# Minibinder variants against DNA-3-methyladenine glycosylase I

The target was DNA-3-methyladenine glycosylase I from the Terrabacteria group.

Target sequence: MIVPKIGLMHDHQQPAKPEALSGYLEALARVVFSTGISWRVVDAKWPSIQAAYQGFDPARVAGMDDDGLDRLMADTRVIRNRRKLEAIRSNAARMLELDAENGGFDRYLDRLGDYDATRKDLHKQFAFVGDSGAWLFLWMVGRSVPPHDPGG

Starting minibinder: EFSEEEIKFFKENKEKFKEKLGELVKKFPSEEELMKFVLENSGNPEDFKENLEDFLDTQKQLVEDKFAQ

Backbone model:
């Protein structure tokens, strides 16, 4: 699926809620990789990124050792930024904790309240997730988001 | 098409792009073609002003990938 620049998201159909935690992790990883890079670059590489991460199994991603990160840093199929790869690993670990602590990652999201509270908590809990990243994450996982003004 | 802010960002940092890319700059027939490549592959400049070095590293990687094929 092509995910456009945030300012153009109104022209695309919102994805359905993921069936499993791996879908939430995949969406979060896409946010991390998209920081500072055009959505076209990330989208073009996404099938290869998905293959490199073997479908984003959260336990496997969270448990990846430094040799695994080194292999990704040598893999032209991904965006090779060490800080982002480390963030994806730590975000996977945090997502597993929130999933366990709340009886489901959906329940964690449901407990956060309105969009503004949810956005702030996502920023607090996850690396490389700012205001635009939180908006994009929630949109990709089928949650209600405010309209995103390209000027704002 | 690129916004005035995007073009300004490239122009203000073009020497840093050239320094980061080194001899890879010669792969582009002109500064305009370098600018087009950089801006076509960039997200919002406001998202990476605090992390300019990470952004420059990523652009170099994209240039290397382009010309490795």
């Amino acid at each position: 699926m092509i995910v456009p620049k945030i300012g153009l998201m109104h022209d695309h159909q919102q994805p359905a809620k993921p069936e499993a935690l791996s879908g939430y992790l995949e969406a979060l990883a896409r946010v991390v990789f998209s920081t500072g890079i055009s959505w076209r670059v990330v989208d073009a590489k996404w099938p290869s990124i998905q293959a490199a991460y073997q479908g984003f199994d959260p336990a496997r991603v969270a448990g990846m050792d430094d040799d695994g990160l080194d292999r990704l840093m040598a893999d032209t199929r991904v965006i090779r930024n060490r800080r982002k790869l480390e963030a994806i690993r730590s975000n996977a670990a945090r997502m597993l904790e929130l999933d366990a602590e709340n009886g489901g990652f959906d329940r964690y999201l449901d407990r956060l309240g309105d969009y503004d509270a949810t956005r702030k908590d996502l920023h607090k809990q996850f690396a490389f997730v700012g205001d635009s990243g939180a908006w994009l994450f929630l949109w990709m996982v089928g949650r209600s988001v405010p309209p995103h003004d390209p000027g704002g | 098409e690129f916004s005035e802010e995007e073009i300004k960002f490239f122009k203000e940092n073009k020497e840093k792009f050239k320094e980061k890319l080194g001899e890879l700059v010669k792969k582009f027939p002109s500064e305009e073609e370098l600018m087009k490549f950089v801006l076509e592959n960039s997200g919002n400049p406001e998202d990476f002003k605090e992390n300019l070095e990470d952004f420059l590293d990523t652009q170099k990687q994209l240039v290397e990938d382009k010309f490795a094929q």

All structures and binding effects reported here were computed, and none was measured.

## Binder helices 5 and 3

The first variant carried p.Leu62Tyr in helix 5 of the binder. The partners of Leu62 were unknown, because the starting design could not be placed reliably on the target. The predicted call was worse, and the starting design remained the incumbent, the best design so far. The variant had no dependable placement either, so contacts could not explain the loss.

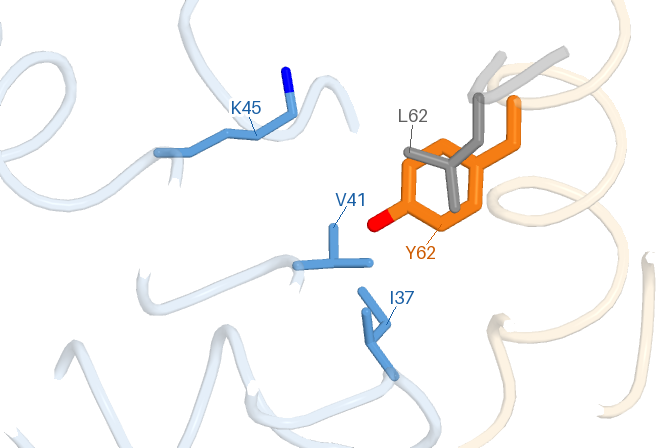
Close-up of p.Leu62Tyr with target Ile37, Val41 and Lys45, showing the old side chain in gray, the new one in orange and target residues in blue. Only one of the repeated predictions is pictured each time, with dashes for its possible hydrogen bonds; the discussion ignores those that don't recur across predictions.

The replacement p.Asn41Gln lengthened an amide side chain in helix 3, whose partners were likewise unknown. Under it, the predicted interface became neither stronger nor weaker, and it was not kept. The position of the binder on the target remained uncertain.

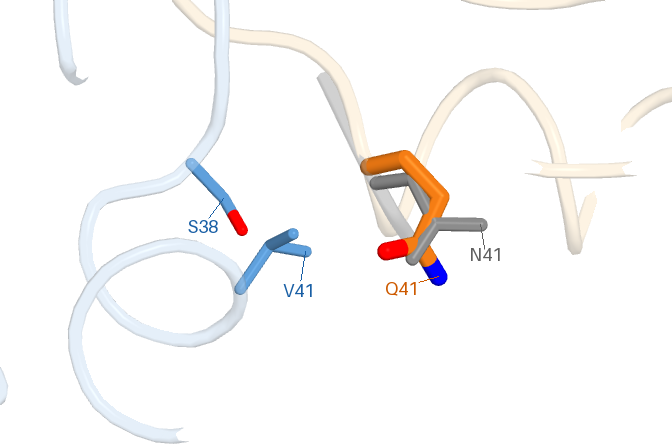
Close-up of p.Asn41Gln with target Ser38 and Val41.

In helix 5, p.Thr58Asp put a carboxylate in place of a threonine with no established contacts. This variant was predicted to bind more strongly and became the incumbent. The binder now had a defined placement, in which Asp58 packed against target Ile37, hydrogen-bonded to target Asn81 and formed a salt bridge with target Lys84. A short acidic side chain can accept a hydrogen bond while pairing with a nearby positive charge, which probably anchored the helix.

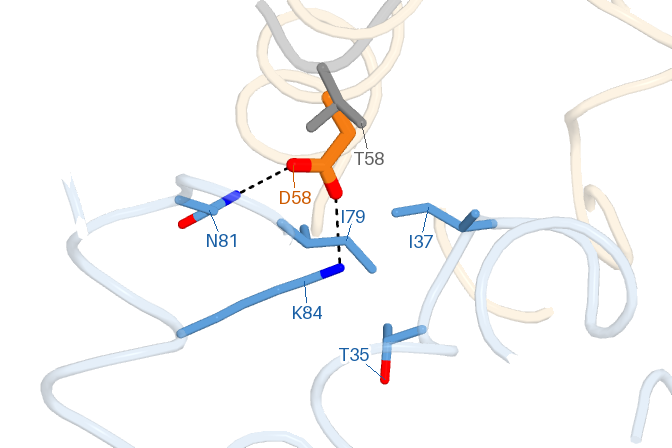
Close-up of p.Thr58Asp with target Thr35, Ile37, Ile79, Asn81 and Lys84.

## The binder loop after helix 3, with helices 4 and 5

The next variant combined p.Ser42Phe and p.Asp47Glu. Ser42, in the loop, had lightly touched target Gly36, Ile37 and Ser38, while Asp47, in helix 4, had grazed target Thr35. Predicted affinity diminished relative to the incumbent, and the pair was dropped. The binder could no longer be placed with confidence. Both side chains had grown and may have crowded the target loop, but their effects could not be separated.

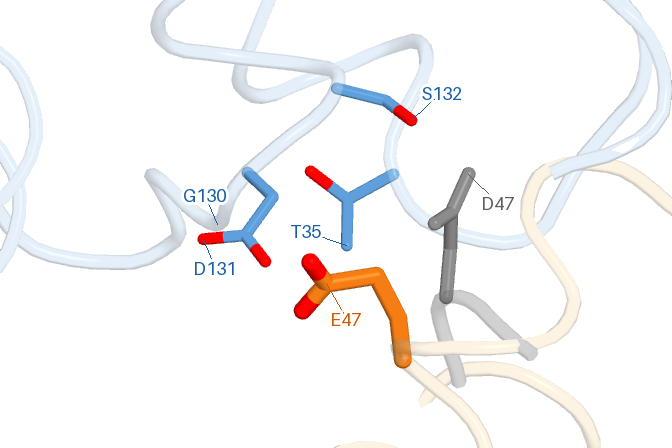
Close-up of p.Asp47Glu with target Thr35, Gly130, Asp131 and Ser132.

The replacement p.Leu62Tyr was then tested again, now alongside Asp58, in a design where Leu62 packed against target Val41. For predicted binding it was strongly detrimental, and leucine was retained. No reliable binding mode remained. Tyrosine had fared poorly on both backgrounds, which suggested that its large, rigid ring and polar hydroxyl were a poor match for this small hydrophobic contact.

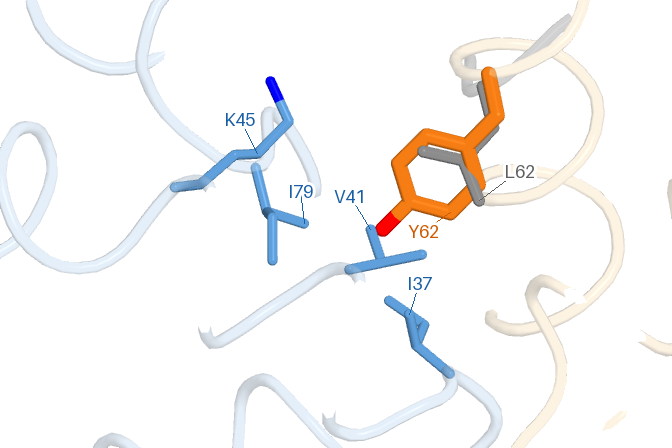
Close-up of p.Leu62Tyr with target Ile37, Val41, Lys45 and Ile79.

Another variant paired p.Asn44Ser with p.Asp58Ser. Asn44, in the loop, had only brushed target Val3 and Pro4, whereas Asp58 had engaged target Ile37, Asn81 and Lys84. The computed call was worse, so the incumbent stood. The placement again became uncertain. Serine, like the original threonine, lacks the charge needed for a salt bridge, making position 58 the likelier cause, although a contribution from position 44 could not be excluded.

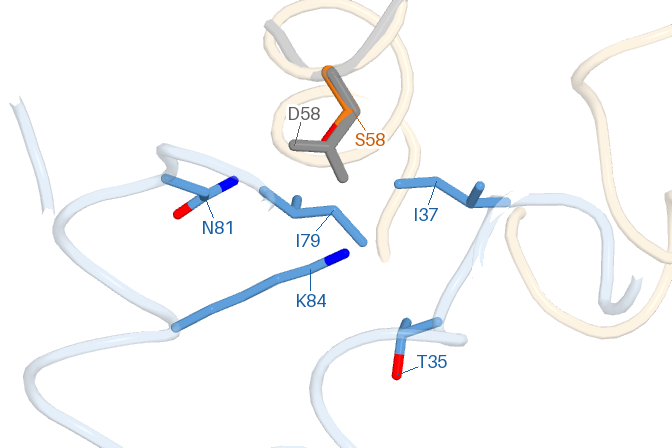
Close-up of p.Asp58Ser with target Thr35, Ile37, Ile79, Asn81 and Lys84.

The single replacement p.Ser42Pro altered the serine that lay lightly against target Gly36, Ile37 and Ser38. Under it, the modelled interface became much weaker, and it was discarded. The variant had no trustworthy position on the target. Proline restricts the backbone and removes its amide hydrogen, while the phenylalanine tried earlier added bulk, so this loop may have needed a small, adaptable residue.

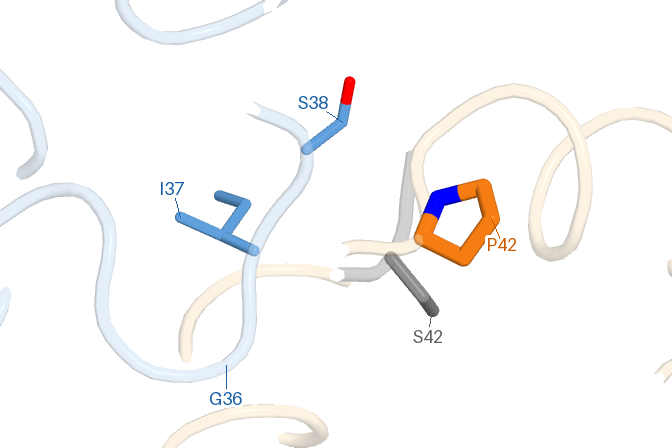
Close-up of p.Ser42Pro with target Gly36, Ile37 and Ser38.

Next, p.Asp47Gln was combined with p.Leu62Asn. Asp47 had made marginal contact with target Thr35, and Leu62 had rested on target Val41. The variant was predicted to be a far weaker binder than the incumbent and was set aside. Its contacts could not be assigned reliably. A polar amide would be a poor partner for valine, consistent with a preference for an aliphatic residue at position 62, but the simultaneous loss of charge at position 47 may also have mattered.

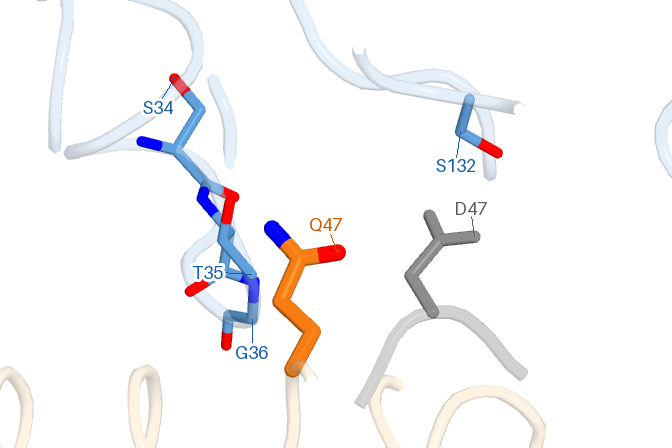
Close-up of p.Asp47Gln, with the variant laid onto the earlier design's pose, beside target Ser34, Thr35, Gly36 and Ser132.

## Binder residues along the target loops

In helix 4, p.Phe48Arg exchanged an aromatic residue that just reached target Gly36 for a flexible, positively charged one. Predicted affinity improved, and the variant became the incumbent. Arg48 still only grazed target Gly36. Elsewhere, binder Asn51 began to pack against target Phe128, and binder Glu6 lost a salt bridge with target Lys5. The benefit may have come from a small shift in how the binder sat, since the arginine's own contacts did not explain it.

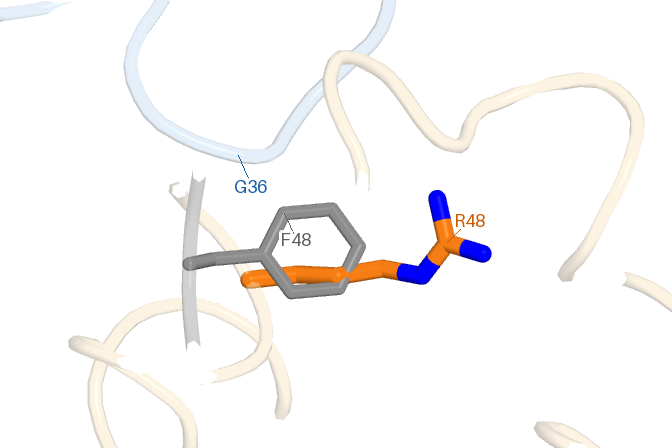
Close-up of p.Phe48Arg with target Gly36.

The following variant carried p.Pro45Glu and p.Asp57Glu. Pro45, in helix 4, had brushed target Gly151, and Asp57, in helix 5, had formed a salt bridge with target Arg83. For predicted binding the pair was beneficial, and both replacements were carried forward. Glu45 made no lasting contact, Glu57 lightly touched target Arg80 and Asn81, and binder Arg48 now packed against target Gly36. The gain came despite the loss of the salt bridge at position 57. Removing proline may have let helix 4 settle, or the longer glutamate may have suited the target loop, but neither replacement was tested alone.

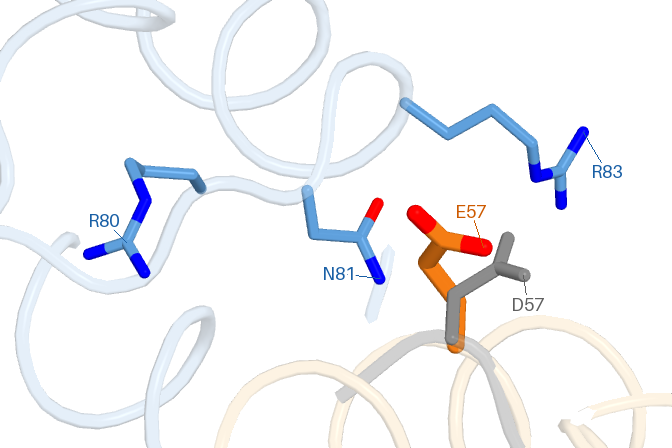
Close-up of p.Asp57Glu with target Arg80, Asn81 and Arg83.

In helix 3, p.Glu40Leu was introduced with p.Asn41Glu. Binder Glu40 had grazed target Ser38, while binder Asn41 had shared a backbone-to-backbone hydrogen bond with that serine and packed against target Val41. The predicted call was far worse, and neither replacement was kept. Glu41 preserved both interactions of the asparagine and added a salt bridge with target Arg40, and Leu40 lightly touched target Ser38 and Arg40. These contacts did not account for the loss. A hydrophobic leucine beside polar residues may have been unfavorable, or the end of the helix may have been disturbed. In either case, a new salt bridge did not ensure a better design.

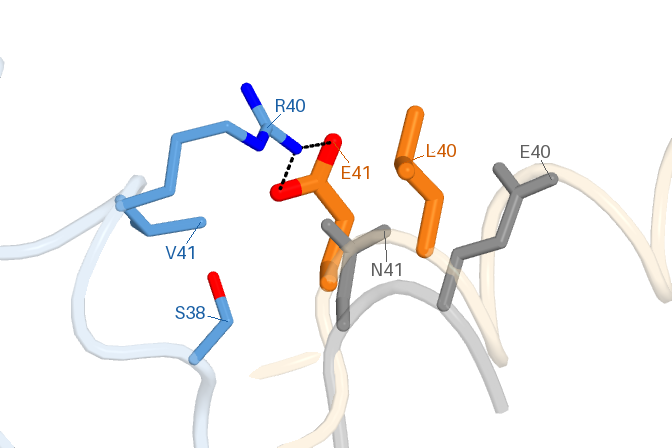
Close-up of p.Glu40Leu and p.Asn41Glu with target Ser38, Arg40 and Val41.

## Binder helix 5 and the N-terminus

The replacement p.Val63Ala shortened a helix 5 residue that had no persistent contact with the target. Under it, the computed interface was about as strong as before, and valine was retained. Ala63 also stayed clear of the target, which probably explained the tolerance. Binder Phe55 gained packing against target Ile37, without an evident benefit.

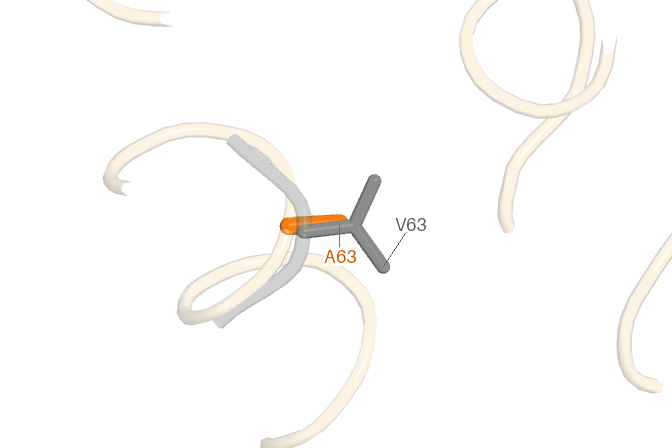
Close-up of p.Val63Ala, with no target residue near enough to be drawn.

In the same helix, p.Gln59Ile put a branched hydrophobic residue in place of a glutamine that had skimmed target Ile37. The variant was predicted to be a stronger binder and became the incumbent. Ile59 made no stable contact with the target, but binder Phe55, one helical turn away, now packed against target Ile37. Isoleucine may have supported that ring or firmed up the binder's own fold. The same Phe55 contact had appeared with p.Val63Ala to no advantage, so it was not a sufficient explanation.

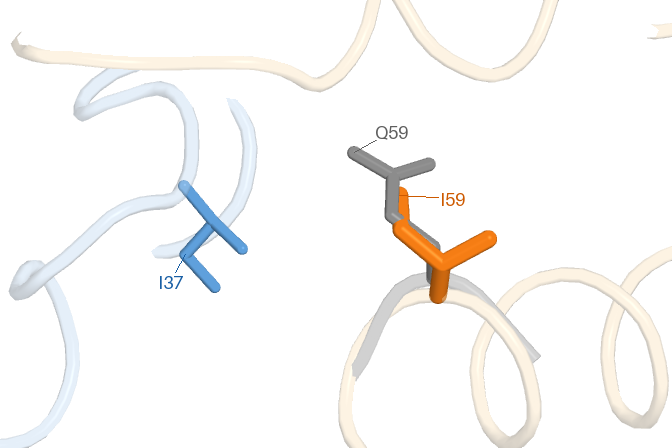
Close-up of p.Gln59Ile with target Ile37.

The replacement p.Val63Ala was repeated on the Ile59 background, where Val63 still lacked a regular target partner. Predicted affinity was essentially retained, and the incumbent was unchanged. Alanine again made no lasting contact, supporting the view that this position contributed little to the interface.

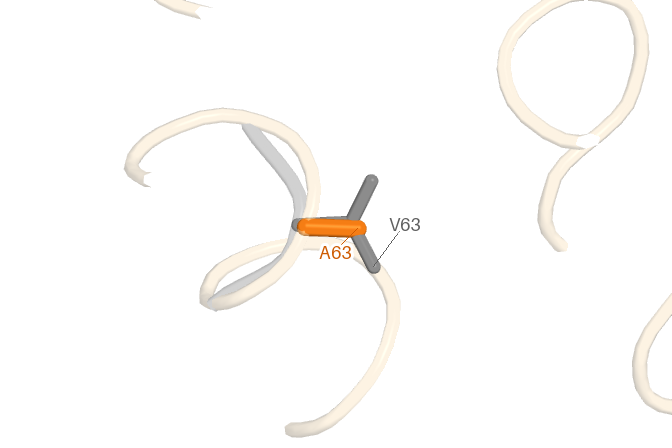
Close-up of p.Val63Ala, with no target residue within drawing range.

At the N-terminus, p.Glu1Met removed the charge from a residue that had not engaged the target consistently. For predicted binding it was neutral, and it was not adopted. Met1 formed no steady interaction either, so the change in chemistry probably had little to act on.

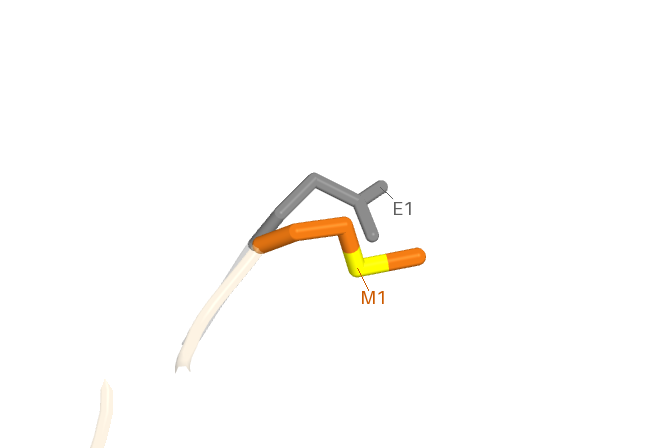
Close-up of p.Glu1Met, with no target residue close enough to appear.

## Binder residues beside target Gly36 and Ile37

The replacement p.Ser42His placed an imidazole ring where serine had lightly contacted target Gly36, Ile37 and Ser38. The computed call was far worse, and serine stayed. His42 grazed the same residues, so the contacts did not explain the drop. Together with the phenylalanine and proline variants, the result suggested that bulk or rigidity at this position interfered with the loop's fit.

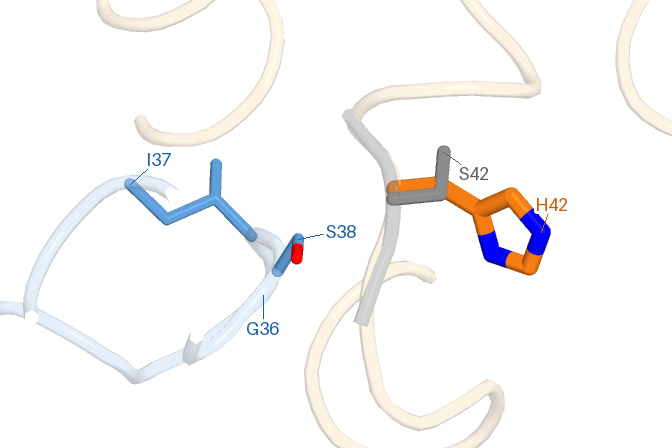
Close-up of p.Ser42His with target Gly36, Ile37 and Ser38.

In helix 5, p.Phe55Leu reduced an aromatic side chain that had packed against target Gly36 and Ile37. Under it, the predicted interface became weaker, and phenylalanine was retained. Leu55 packed only against target Ile37, while binder Asp47 gained packing with target Gly36 and a hydrogen bond to its backbone. However, binder Arg48 lost its packing on target Gly36, binder Asn51 lost its packing on target Phe128, and binder Asp54 lost a backbone hydrogen bond with target Asn81. A flat ring can cover the backbone that glycine leaves exposed, and it probably helped hold the neighboring contacts in register.

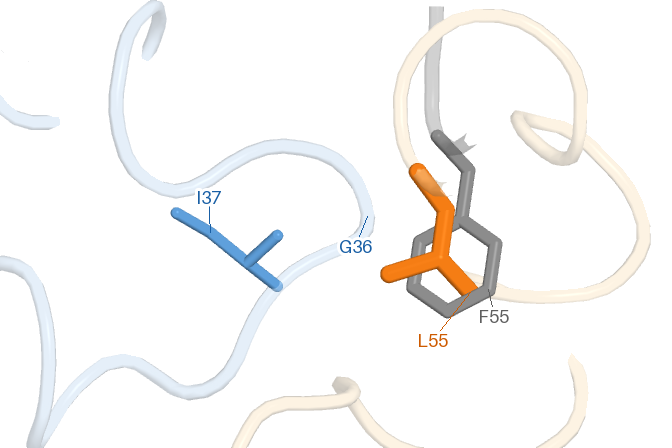
Close-up of p.Phe55Leu with target Gly36 and Ile37.

## The assembled interface

The best design overall carried p.Pro45Glu, p.Phe48Arg, p.Asp57Glu, p.Thr58Asp and p.Gln59Ile. It was predicted to bind far better than the starting design, with a confidently modelled interface.

Final minibinder: EFSEEEIKFFKENKEKFKEKLGELVKKFPSEEELMKFVLENSGNEEDRKENLEDFLEDIKQLVEDKFAQ

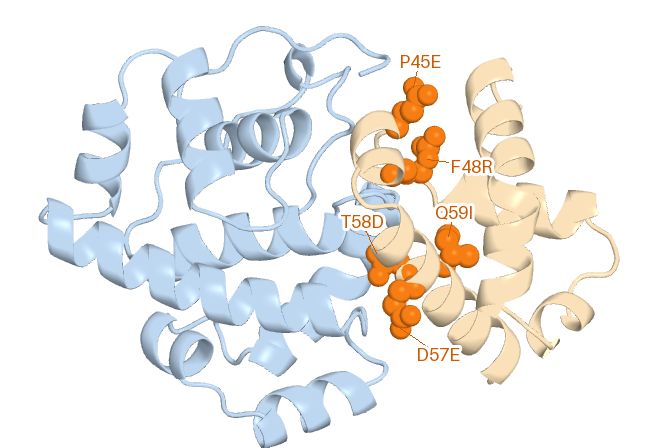
The whole final complex, with the target in pale blue, the binder in pale orange and side chains that differ from the start as orange spheres.

The predictions favored a binder that presented acidic and polar side chains from helix 5 to a basic surface of the target. Asp58 had the clearest support, engaging target Ile37, Asn81 and Lys84. Around it, binder Asp54 paired with target Arg83, Glu57 packed against target Asn81, Gln61 hydrogen-bonded to target Arg80, and Asp65 formed salt bridges with target Lys45 and Arg80. Positions 54, 61 and 65 were never varied, so their roles rested on the model alone.

The predictions also favored an aromatic ring at binder position 55, over target Gly36 and Ile37, and an aliphatic leucine at position 62, against target Val41. Binder Asn41 and Gly43 formed backbone hydrogen bonds with target Ser38 and Gly36, respectively, and a small serine was preferred between them. Binder Asp47 and Asn51 covered target Thr35, with Asn51 also reaching target Phe128. Arginine was favored at position 48 and isoleucine at 59, probably for indirect reasons, while positions 1 and 63 tolerated the replacements tried.

The predictions argued against bulky residues or proline at position 42, tyrosine at 62, leucine at 55, an uncharged hydroxyl side chain at 58, and Leu40 combined with Glu41. They also cautioned against judging a design by its salt bridges alone, since one variant improved while losing such a bridge and another declined sharply while gaining one.